# A nanobody at the helix and loops of a bacterial acetyltransferase

A glutamine on a helix of the bacterial L-methionine sulfoximine/L-methionine sulfone acetyltransferase lies at the heart of this binding site. The starting nanobody surrounds it with framework residues and all three binding loops, CDR1, CDR2 and CDR3. Every structure and outcome here comes from computational prediction and scoring, with no laboratory measurement.

Target sequence: MHLIECSRSYADQILAIYNDVIKTSTAMFETHERNQAYMSTWFDAKEQSGYPVIGLVDDQDVLLAFGTYGSFRSSSGYLYTIEHSIHVRKEHRGKGLGKIILTALIEKAIGQQYHCMVGAIDSENTASIHLHEKTGFESIGVVKEAGYKFGTWRSLVLMQLLFPIPEKPKGI

Starting nanobody: QLQLVESGGGLVQAGGSMRLSCAASRNIDDYTFGWHRQAPGKQRELVAKINPVYSDYADSVKGRFTISRDNTKNTVYLQMNSLKVEDTAVYYCAAVEGHDLTMYWGQGTQVTVSS

Computed backbone of the complex, before any changes:
Amino acid sequence: MHLIECSRSYADQILAIYNDVIKTSTAMFETHERNQAYMSTWFDAKEQSGYPVIGLVDDQDVLLAFGTYGSFRSSSGYLYTIEHSIHVRKEHRGKGLGKIILTALIEKAIGQQYHCMVGAIDSENTASIHLHEKTGFESIGVVKEAGYKFGTWRSLVLMQLLFPIPEKPKGI
Amino acid sequence: QLQLVESGGGLVQAGGSMRLSCAASRNIDDYTFGWHRQAPGKQRELVAKINPVYSDYADSVKGRFTISRDNTKNTVYLQMNSLKVEDTAVYYCAAVEGHDLTMYWGQGTQVTVSS
Repeated sequence: MHLIECSRSYADQILAIYNDVIKTSTAMFETHERNQAYMSTWFDAKEQSGYPVIGLVDDQDVLLAFGTYGSFRSSSGYLYTIEHSIHVRKEHRGKGLGKIILTALIEKAIGQQYHCMVGAIDSENTASIHLHEKTGFESIGVVKEAGYKFGTWRSLVLMQLLFPIPEKPKGI
Repeated sequence: QLQLVESGGGLVQAGGSMRLSCAASRNIDDYTFGWHRQAPGKQRELVAKINPVYSDYADSVKGRFTISRDNTKNTVYLQMNSLKVEDTAVYYCAAVEGHDLTMYWGQGTQVTVSS
């Protein structure tokens, strides 16, 4: 098992993980499955924007987990804050893979000179909230009943990791 | 919808220089930009990218091409120096709205490098 930066050759495996999450969990609030055309555009956008796609693969090149980040909000003043997402293949959950991906995303974000990382976690996902707390994230609020899925309203915990540097945004 | 219009292409001799422009229909502060190119019979490739944090280049153009942006003019530029025949392609400007990853493309401008 080792970390990689995912090329678009992993698009089908990422798509399979995304569609399983869309159908079966509150880690994503999309209601419609994605397709190969979506993944092609997704990779184009990640590549152009410089957002990483970090994966964990086994010895047979099977993607066990992946993570990425993107812009927290669209306004230019927010471009130094990123929001991450991490997805672990369901058969491999509870084995510390999420921490490995989260740690790698943090290292990449610091190297890319972002200032703040945000995670948005279903309030009942106590394992993920605990993982983020152990990694140095702080809860900054709960957006009560922000989403609706599986016939129920779901609350969203926002968690933040504030990086001590840079003191000023690069390119301002 | 964000609209992008490329200009500045044309014919240039190998070793020469050219600057491409990408004019946006609105404020570009919230977008990341890239220049892609597509030579006849080849797949489109990203050659340069810029966001508020950094810029980067494909190995094939590193040191010869420079991407820049002027937010007051809503314009992105590609300065191309030391041009080679293999740089001949249609060059496309693309913008990404970062939160939802929507991509917008220009119609392209032809660059032809003659020996």

Numbering runs sequentially along each chain, without an antibody scheme. The glutamine is target Gln48, on the helix spanning Thr41 to Ser49. The site also includes the target's stretch from Ser71 to Ser76 and a patch formed by Leu79, Tyr80 and Tyr114. Each mutant is made from, and compared with, the best design so far, called the working design.

## CDR2 and the tyrosine patch

V53R replaces a CDR2 valine that rests against target Tyr80, Gln113 and Tyr114. The mutant is far superior by the score and becomes the working design. Arg53 lies along Leu79, Tyr80 and Tyr114, and hydrogen bonds to Tyr114 and the backbone of target Gln112. Arginine probably suits this patch because its long stem covers nonpolar surface while its tip reaches polar partners.

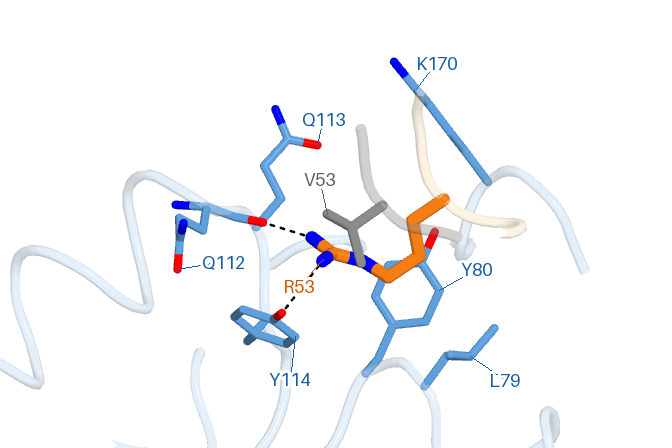
V53R beside target Leu79, Tyr80, Gln112 and Tyr114, with the old side chain gray, the new one orange and the target's residues blue. Here and below, any dashes link polar atoms that lie close in one sampled model; the description keeps to bonds found in a majority of the models.

## CDR3 along the helix and strand

A94Y puts a tyrosine where the binder's alanine hydrogen bonds through its backbone to target Gln48. The substitution is computed to be strongly unfavorable and is dropped. The mutant cannot be placed reliably on the target, so its contacts are unknown. A large ring may simply not fit where the main chain approaches Gln48 so closely.

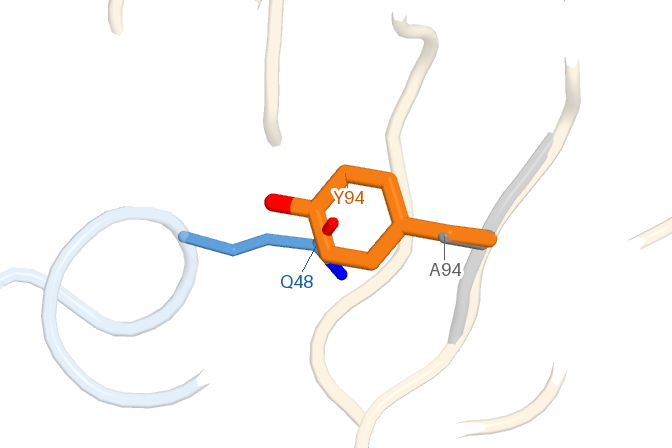
A94Y near target Gln48, with the mutant laid onto the earlier design's pose.

Further along CDR3, H99Q changes a histidine that hydrogen bonds to the backbone of target Ser71 and Phe72. This is predicted to be harmless but no help, and the working design keeps His99. Glutamine leans on the same residues without those bonds, suggesting that close contact can stand in for them.

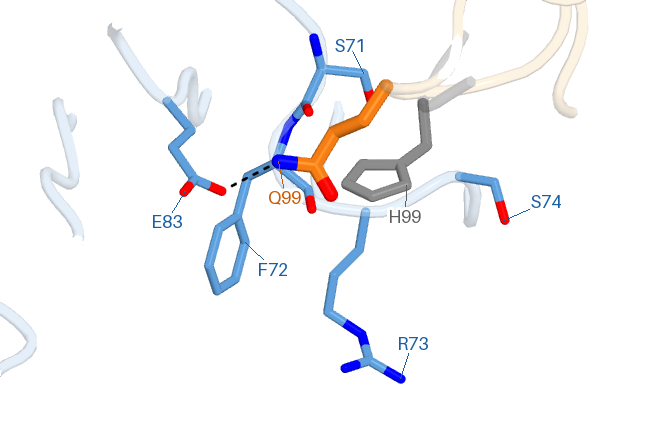
H99Q with target Ser71, Phe72, Arg73, Ser74 and Glu83.

M103Y exchanges the binder methionine lying across Thr41, Asp44 and Ala45 of the target helix. It is expected to reduce affinity greatly, so Met103 stays. The prediction yields no trustworthy arrangement of the complex. Plausibly, a flexible methionine adapts to the helix surface in a way that a broad, rigid ring cannot.

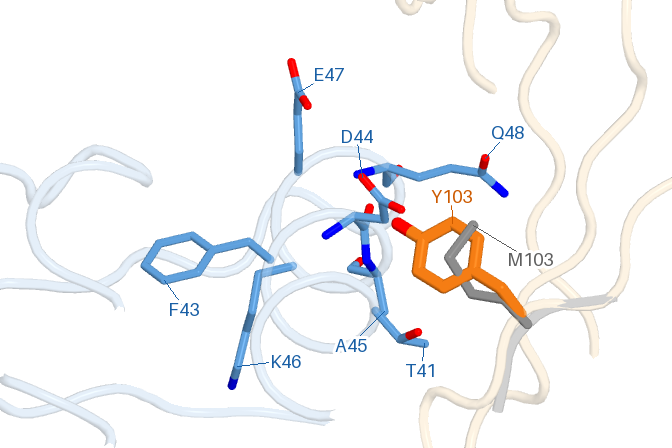
M103Y laid onto the earlier design's pose, near target Thr41, Asp44, Ala45 and Gln48.

## Around target Leu79 and Lys46

R53V/L101E alters both the arginine on the tyrosine patch and a CDR3 leucine that touches target Ala45, Lys46 and Tyr51. The pair is inferior by the score and is set aside. Val53 contacts target Leu79, Tyr80 and Lys170 but lacks arginine's hydrogen bonds, while Glu101 trades leucine's packing for a salt bridge to Lys46. Given the V53R result, losing arginine could account for the decline, and the glutamate's own effect remains uncertain.

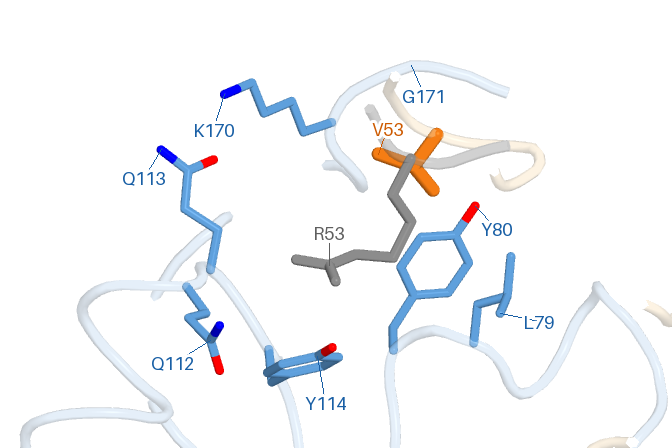
R53V among target Leu79, Tyr80, Gln112, Tyr114 and Lys170.

P52L replaces a CDR2 proline in contact with target Leu79 and Gly171. The substitution is predicted to be helpful and joins the working design. Leu52 still meets Leu79, and contacts appear elsewhere: binder Thr32, Val96 and Glu97 settle against target Gln48, Ser49 and Ser74, respectively, while binder Met103 leaves Thr41. Removing proline's backbone constraint may let the whole nanobody seat differently.

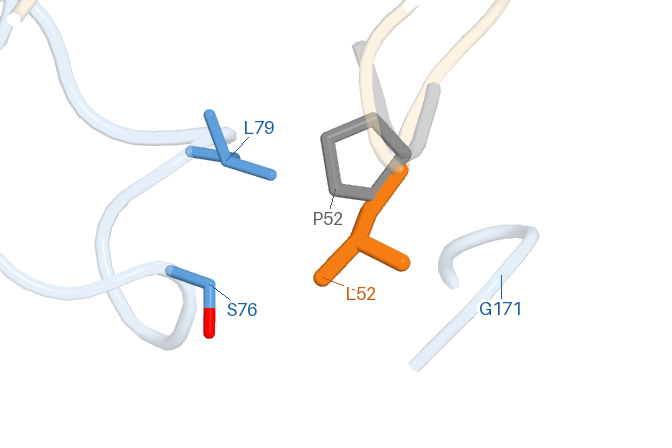
P52L next to target Ser76, Leu79 and Gly171.

## The middle of CDR3

H99K puts lysine in place of the histidine, which now touches target Arg73 and Ser74 as well as bonding to the Ser71 and Phe72 backbone. By the score, little changes, and the mutant is not carried forward. Lys99 keeps the Phe72 bond and forms a salt bridge with target Glu83. However, binder residues 98 and 99 both lose their hydrogen bonds to Ser71, and Val96 leaves target Ser49, so gains and losses may cancel.

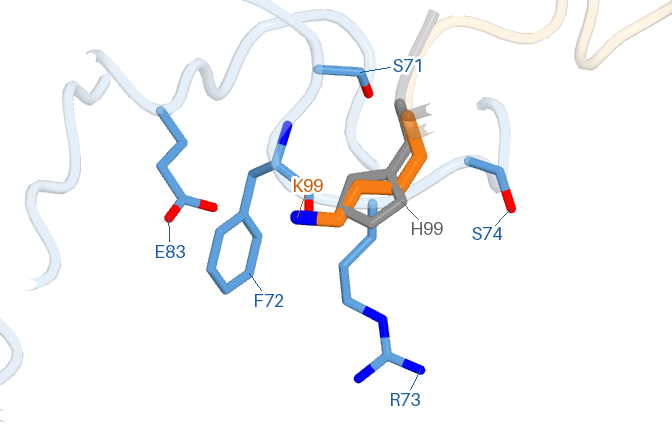
H99K with target Ser71 through Ser74 and Glu83.

H99N gives the same histidine's place, against target Ser71 through Ser74, to asparagine. This is computed to be unfavorable, and His99 remains. Asn99 only grazes that stretch, and the backbone bond between binder Gly98 and Ser71 disappears. Since glutamine and lysine are tolerated, asparagine is probably too short to maintain contact.

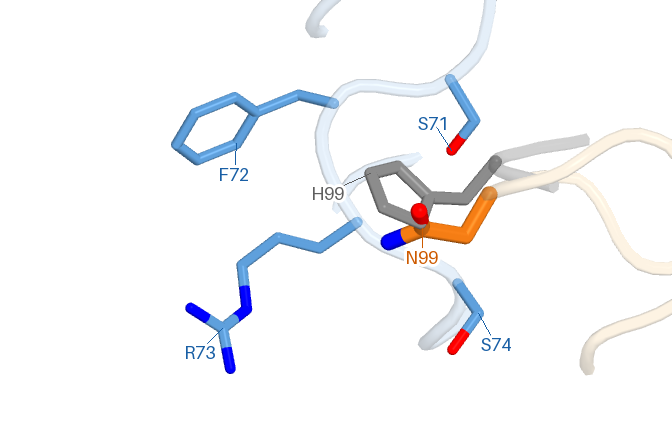
H99N beside target Ser71, Phe72, Arg73 and Ser74.

V96S introduces a hydroxyl where the binder's valine nestles against target Ala45, Gln48 and Ser49. The substitution is predicted to be harmful and is discarded. Ser96 hydrogen bonds to Gln48 and Ser49, but valine's packing is gone. New hydrogen bonds often just replace those made with water, so they may not repay the loss of a snug nonpolar contact.

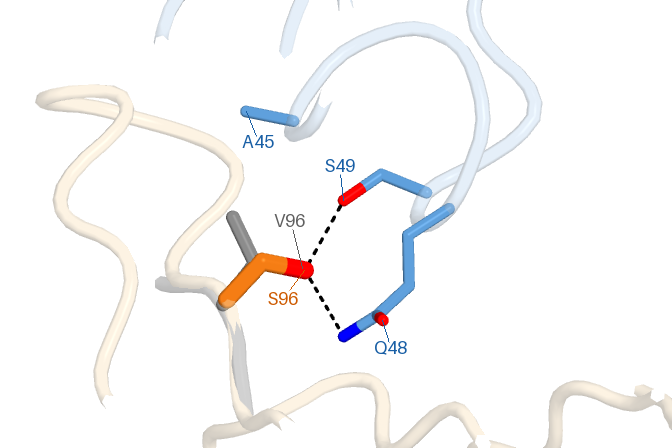
V96S at target Ala45, Gln48 and Ser49.

## Along CDR2

R53Q substitutes glutamine for the arginine that spans target Leu79, Tyr80 and Tyr114 and bonds to Gln112 and Tyr114. It is expected to reduce affinity, so Arg53 is retained. Gln53 preserves the Tyr80 contact and the bond to the Gln112 backbone but loses Leu79 and Tyr114. That bond alone seems insufficient without arginine's wider coverage.

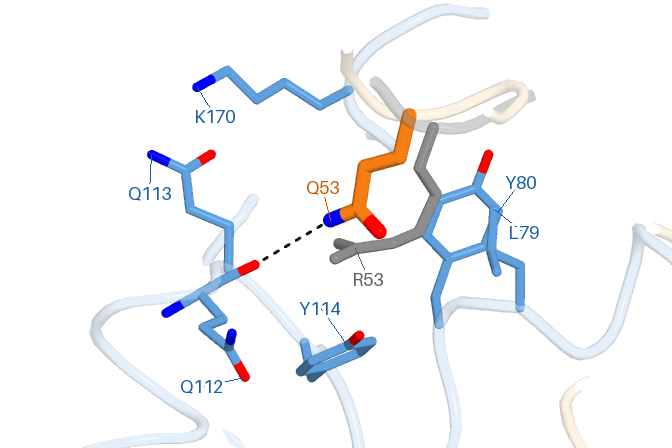
R53Q among target Leu79, Tyr80, Gln112 and Tyr114.

L52V shortens the binder leucine that sits on target Leu79. The result is computed to be about neutral, and the working design keeps Leu52. Valine also reaches Leu79, and its backbone hydrogen bonds to that of target Ile172. Either aliphatic side chain appears adequate, consistent with P52L acting mainly through the removal of proline.

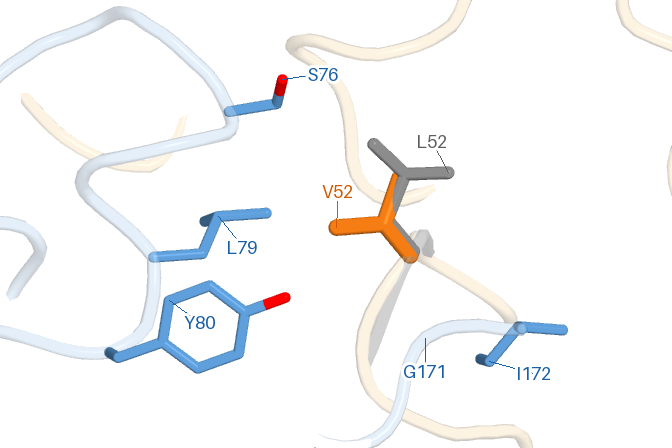
L52V near target Leu79, Tyr80, Gly171 and Ile172.

Y54N changes a CDR2 tyrosine that hydrogen bonds to the backbone of target Ser49. By the score this mutant is far inferior, and it goes no further. Asn54 loses the bond and merely brushes target Lys170. The tyrosine's length probably lets it span a gap to the end of the helix that asparagine cannot cross.

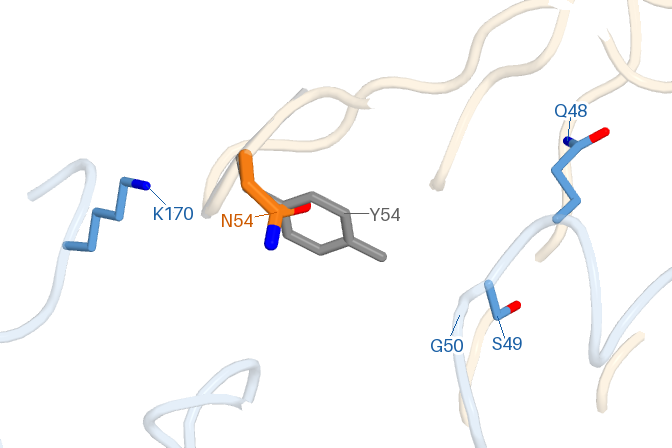
Y54N with target Gln48, Ser49, Gly50 and Lys170.

## CDR1 and its neighboring loops

D30N/L52F alters the leucine on target Leu79 together with a CDR1 aspartate that touches target Ser75 and bonds to the Ser76 backbone. The combination is predicted to be harmful, and neither substitution is kept. Asn30 shifts its contact and hydrogen bond to target Ser74. Phe52 still meets Leu79, but neighboring Arg53 no longer does. Either the CDR1 shift or crowding by the ring could be responsible.

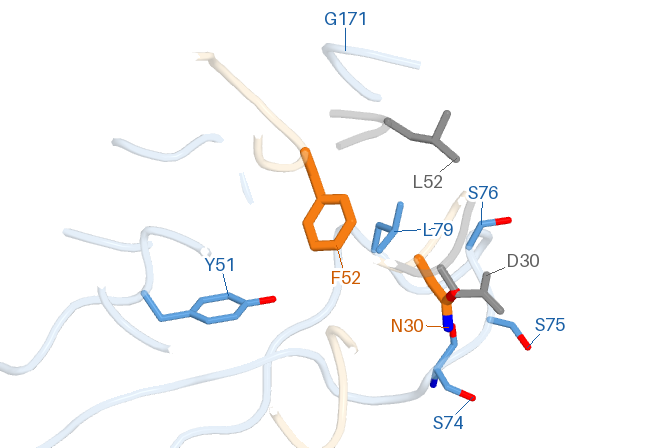
D30N/L52F beside target Ser74, Ser75, Ser76 and Leu79.

F33M/H99K replaces a CDR1 phenylalanine that scarcely reaches target Gln48, along with the histidine lying against target Ser71 through Ser74. Together they are expected to enhance affinity, and both enter the working design. Met33 remains at the fringe of Gln48. Lys99 contacts Ser71, Phe72 and Arg73, bonds to the Phe72 backbone and pairs with Glu83, and this time binder Gly98 keeps its bond to Ser71. Because H99K alone is neutral, Met33 appears to contribute, either by itself or in concert with lysine, though its own contacts do not explain how.

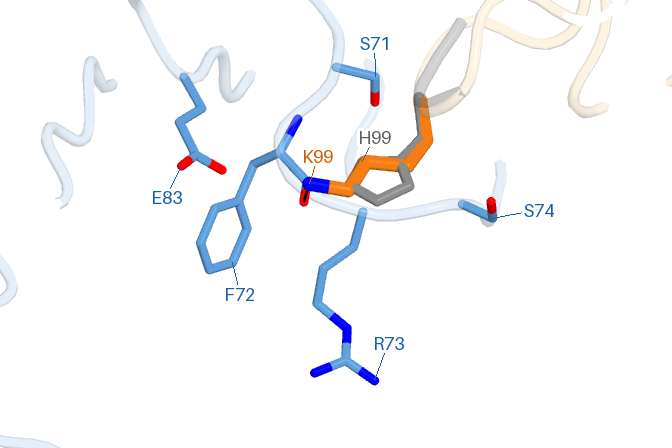
H99K against target Ser71, Phe72, Arg73 and Glu83.

## The tyrosine patch and its surroundings

R53L/G98N changes the arginine on the tyrosine patch and the CDR3 glycine whose backbone bonds to that of target Ser71. The mutant is computed to be unfavorable, leaving the working design as it is. Leu53 covers Leu79, Tyr80 and Tyr114 without arginine's hydrogen bonds. Asn98 touches Leu79 instead of bonding to Ser71, and binder Lys99 loses its bond to Phe72. Lost polar contacts in either loop could explain the result.

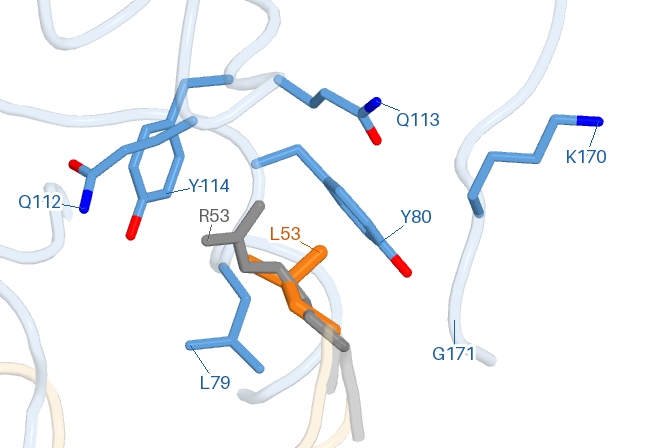
R53L among target Leu79, Tyr80, Gln112 and Tyr114.

R53I/Y54N replaces that same arginine and the adjacent tyrosine, which bonds to the backbone of target Ser49. This pair is inferior by the score and is not adopted. Ile53 rests on target Leu79, Tyr80 and Lys170 with no hydrogen bonds, and Asn54 finds no lasting partner. Both losses plausibly matter, although the contacts do not explain why the decline is smaller than for Y54N alone in the earlier working design.

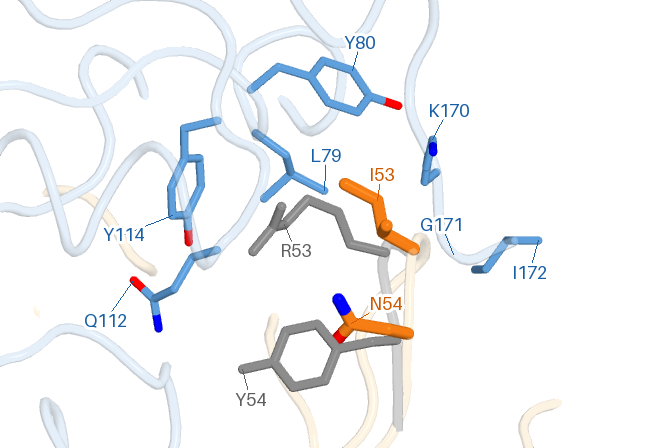
R53I/Y54N near target Leu79, Tyr80, Gln112, Tyr114 and Lys170.

## The whole interface

The best design overall carries F33M/P52L/V53R/H99K. It is far superior to the starting nanobody by the score, and its interface is predicted with confidence.

Final nanobody: QLQLVESGGGLVQAGGSMRLSCAASRNIDDYTMGWHRQAPGKQRELVAKINLRYSDYADSVKGRFTISRDNTKNTVYLQMNSLKVEDTAVYYCAAVEGKDLTMYWGQGTQVTVSS

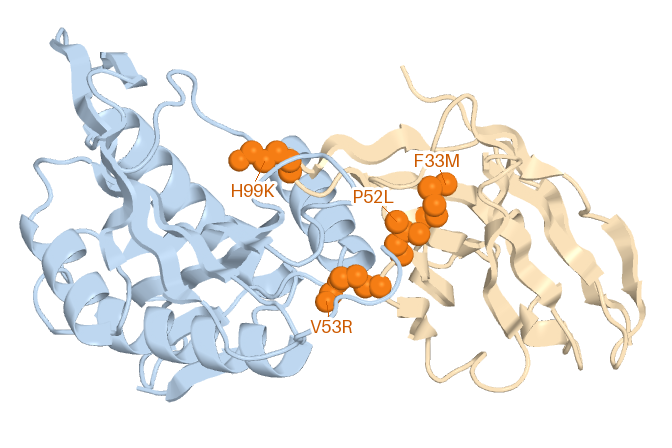
The final complex, with the target pale blue, the binder pale orange and the side chains of F33M/P52L/V53R/H99K as orange spheres.

At the target helix, the predictions favor a close fit around Gln48, which hydrogen bonds with binder His36 and the backbones of Thr32 and Ala94. They prefer a small alanine at binder position 94, a nonpolar valine at 96 and a flexible methionine at 103, with Tyr54 reaching the backbone of target Ser49.

At the tyrosine patch they favor arginine at binder position 53, combining broad packing with hydrogen bonds, beside leucine or valine at 52. Along target Ser71 and Phe72, they favor preserving the backbone bond from Gly98 and placing a polar side chain with enough reach at 99. Lysine, which pairs with target Glu83, comes out ahead there only in the company of Met33.

The predictions argue against tyrosine at binder position 94 or 103, serine at 96, asparagine at 54 or 99, and shorter replacements for Arg53. D30N, L52F, G98N and L101E appear only in unfavorable pairs, so their individual effects remain unresolved.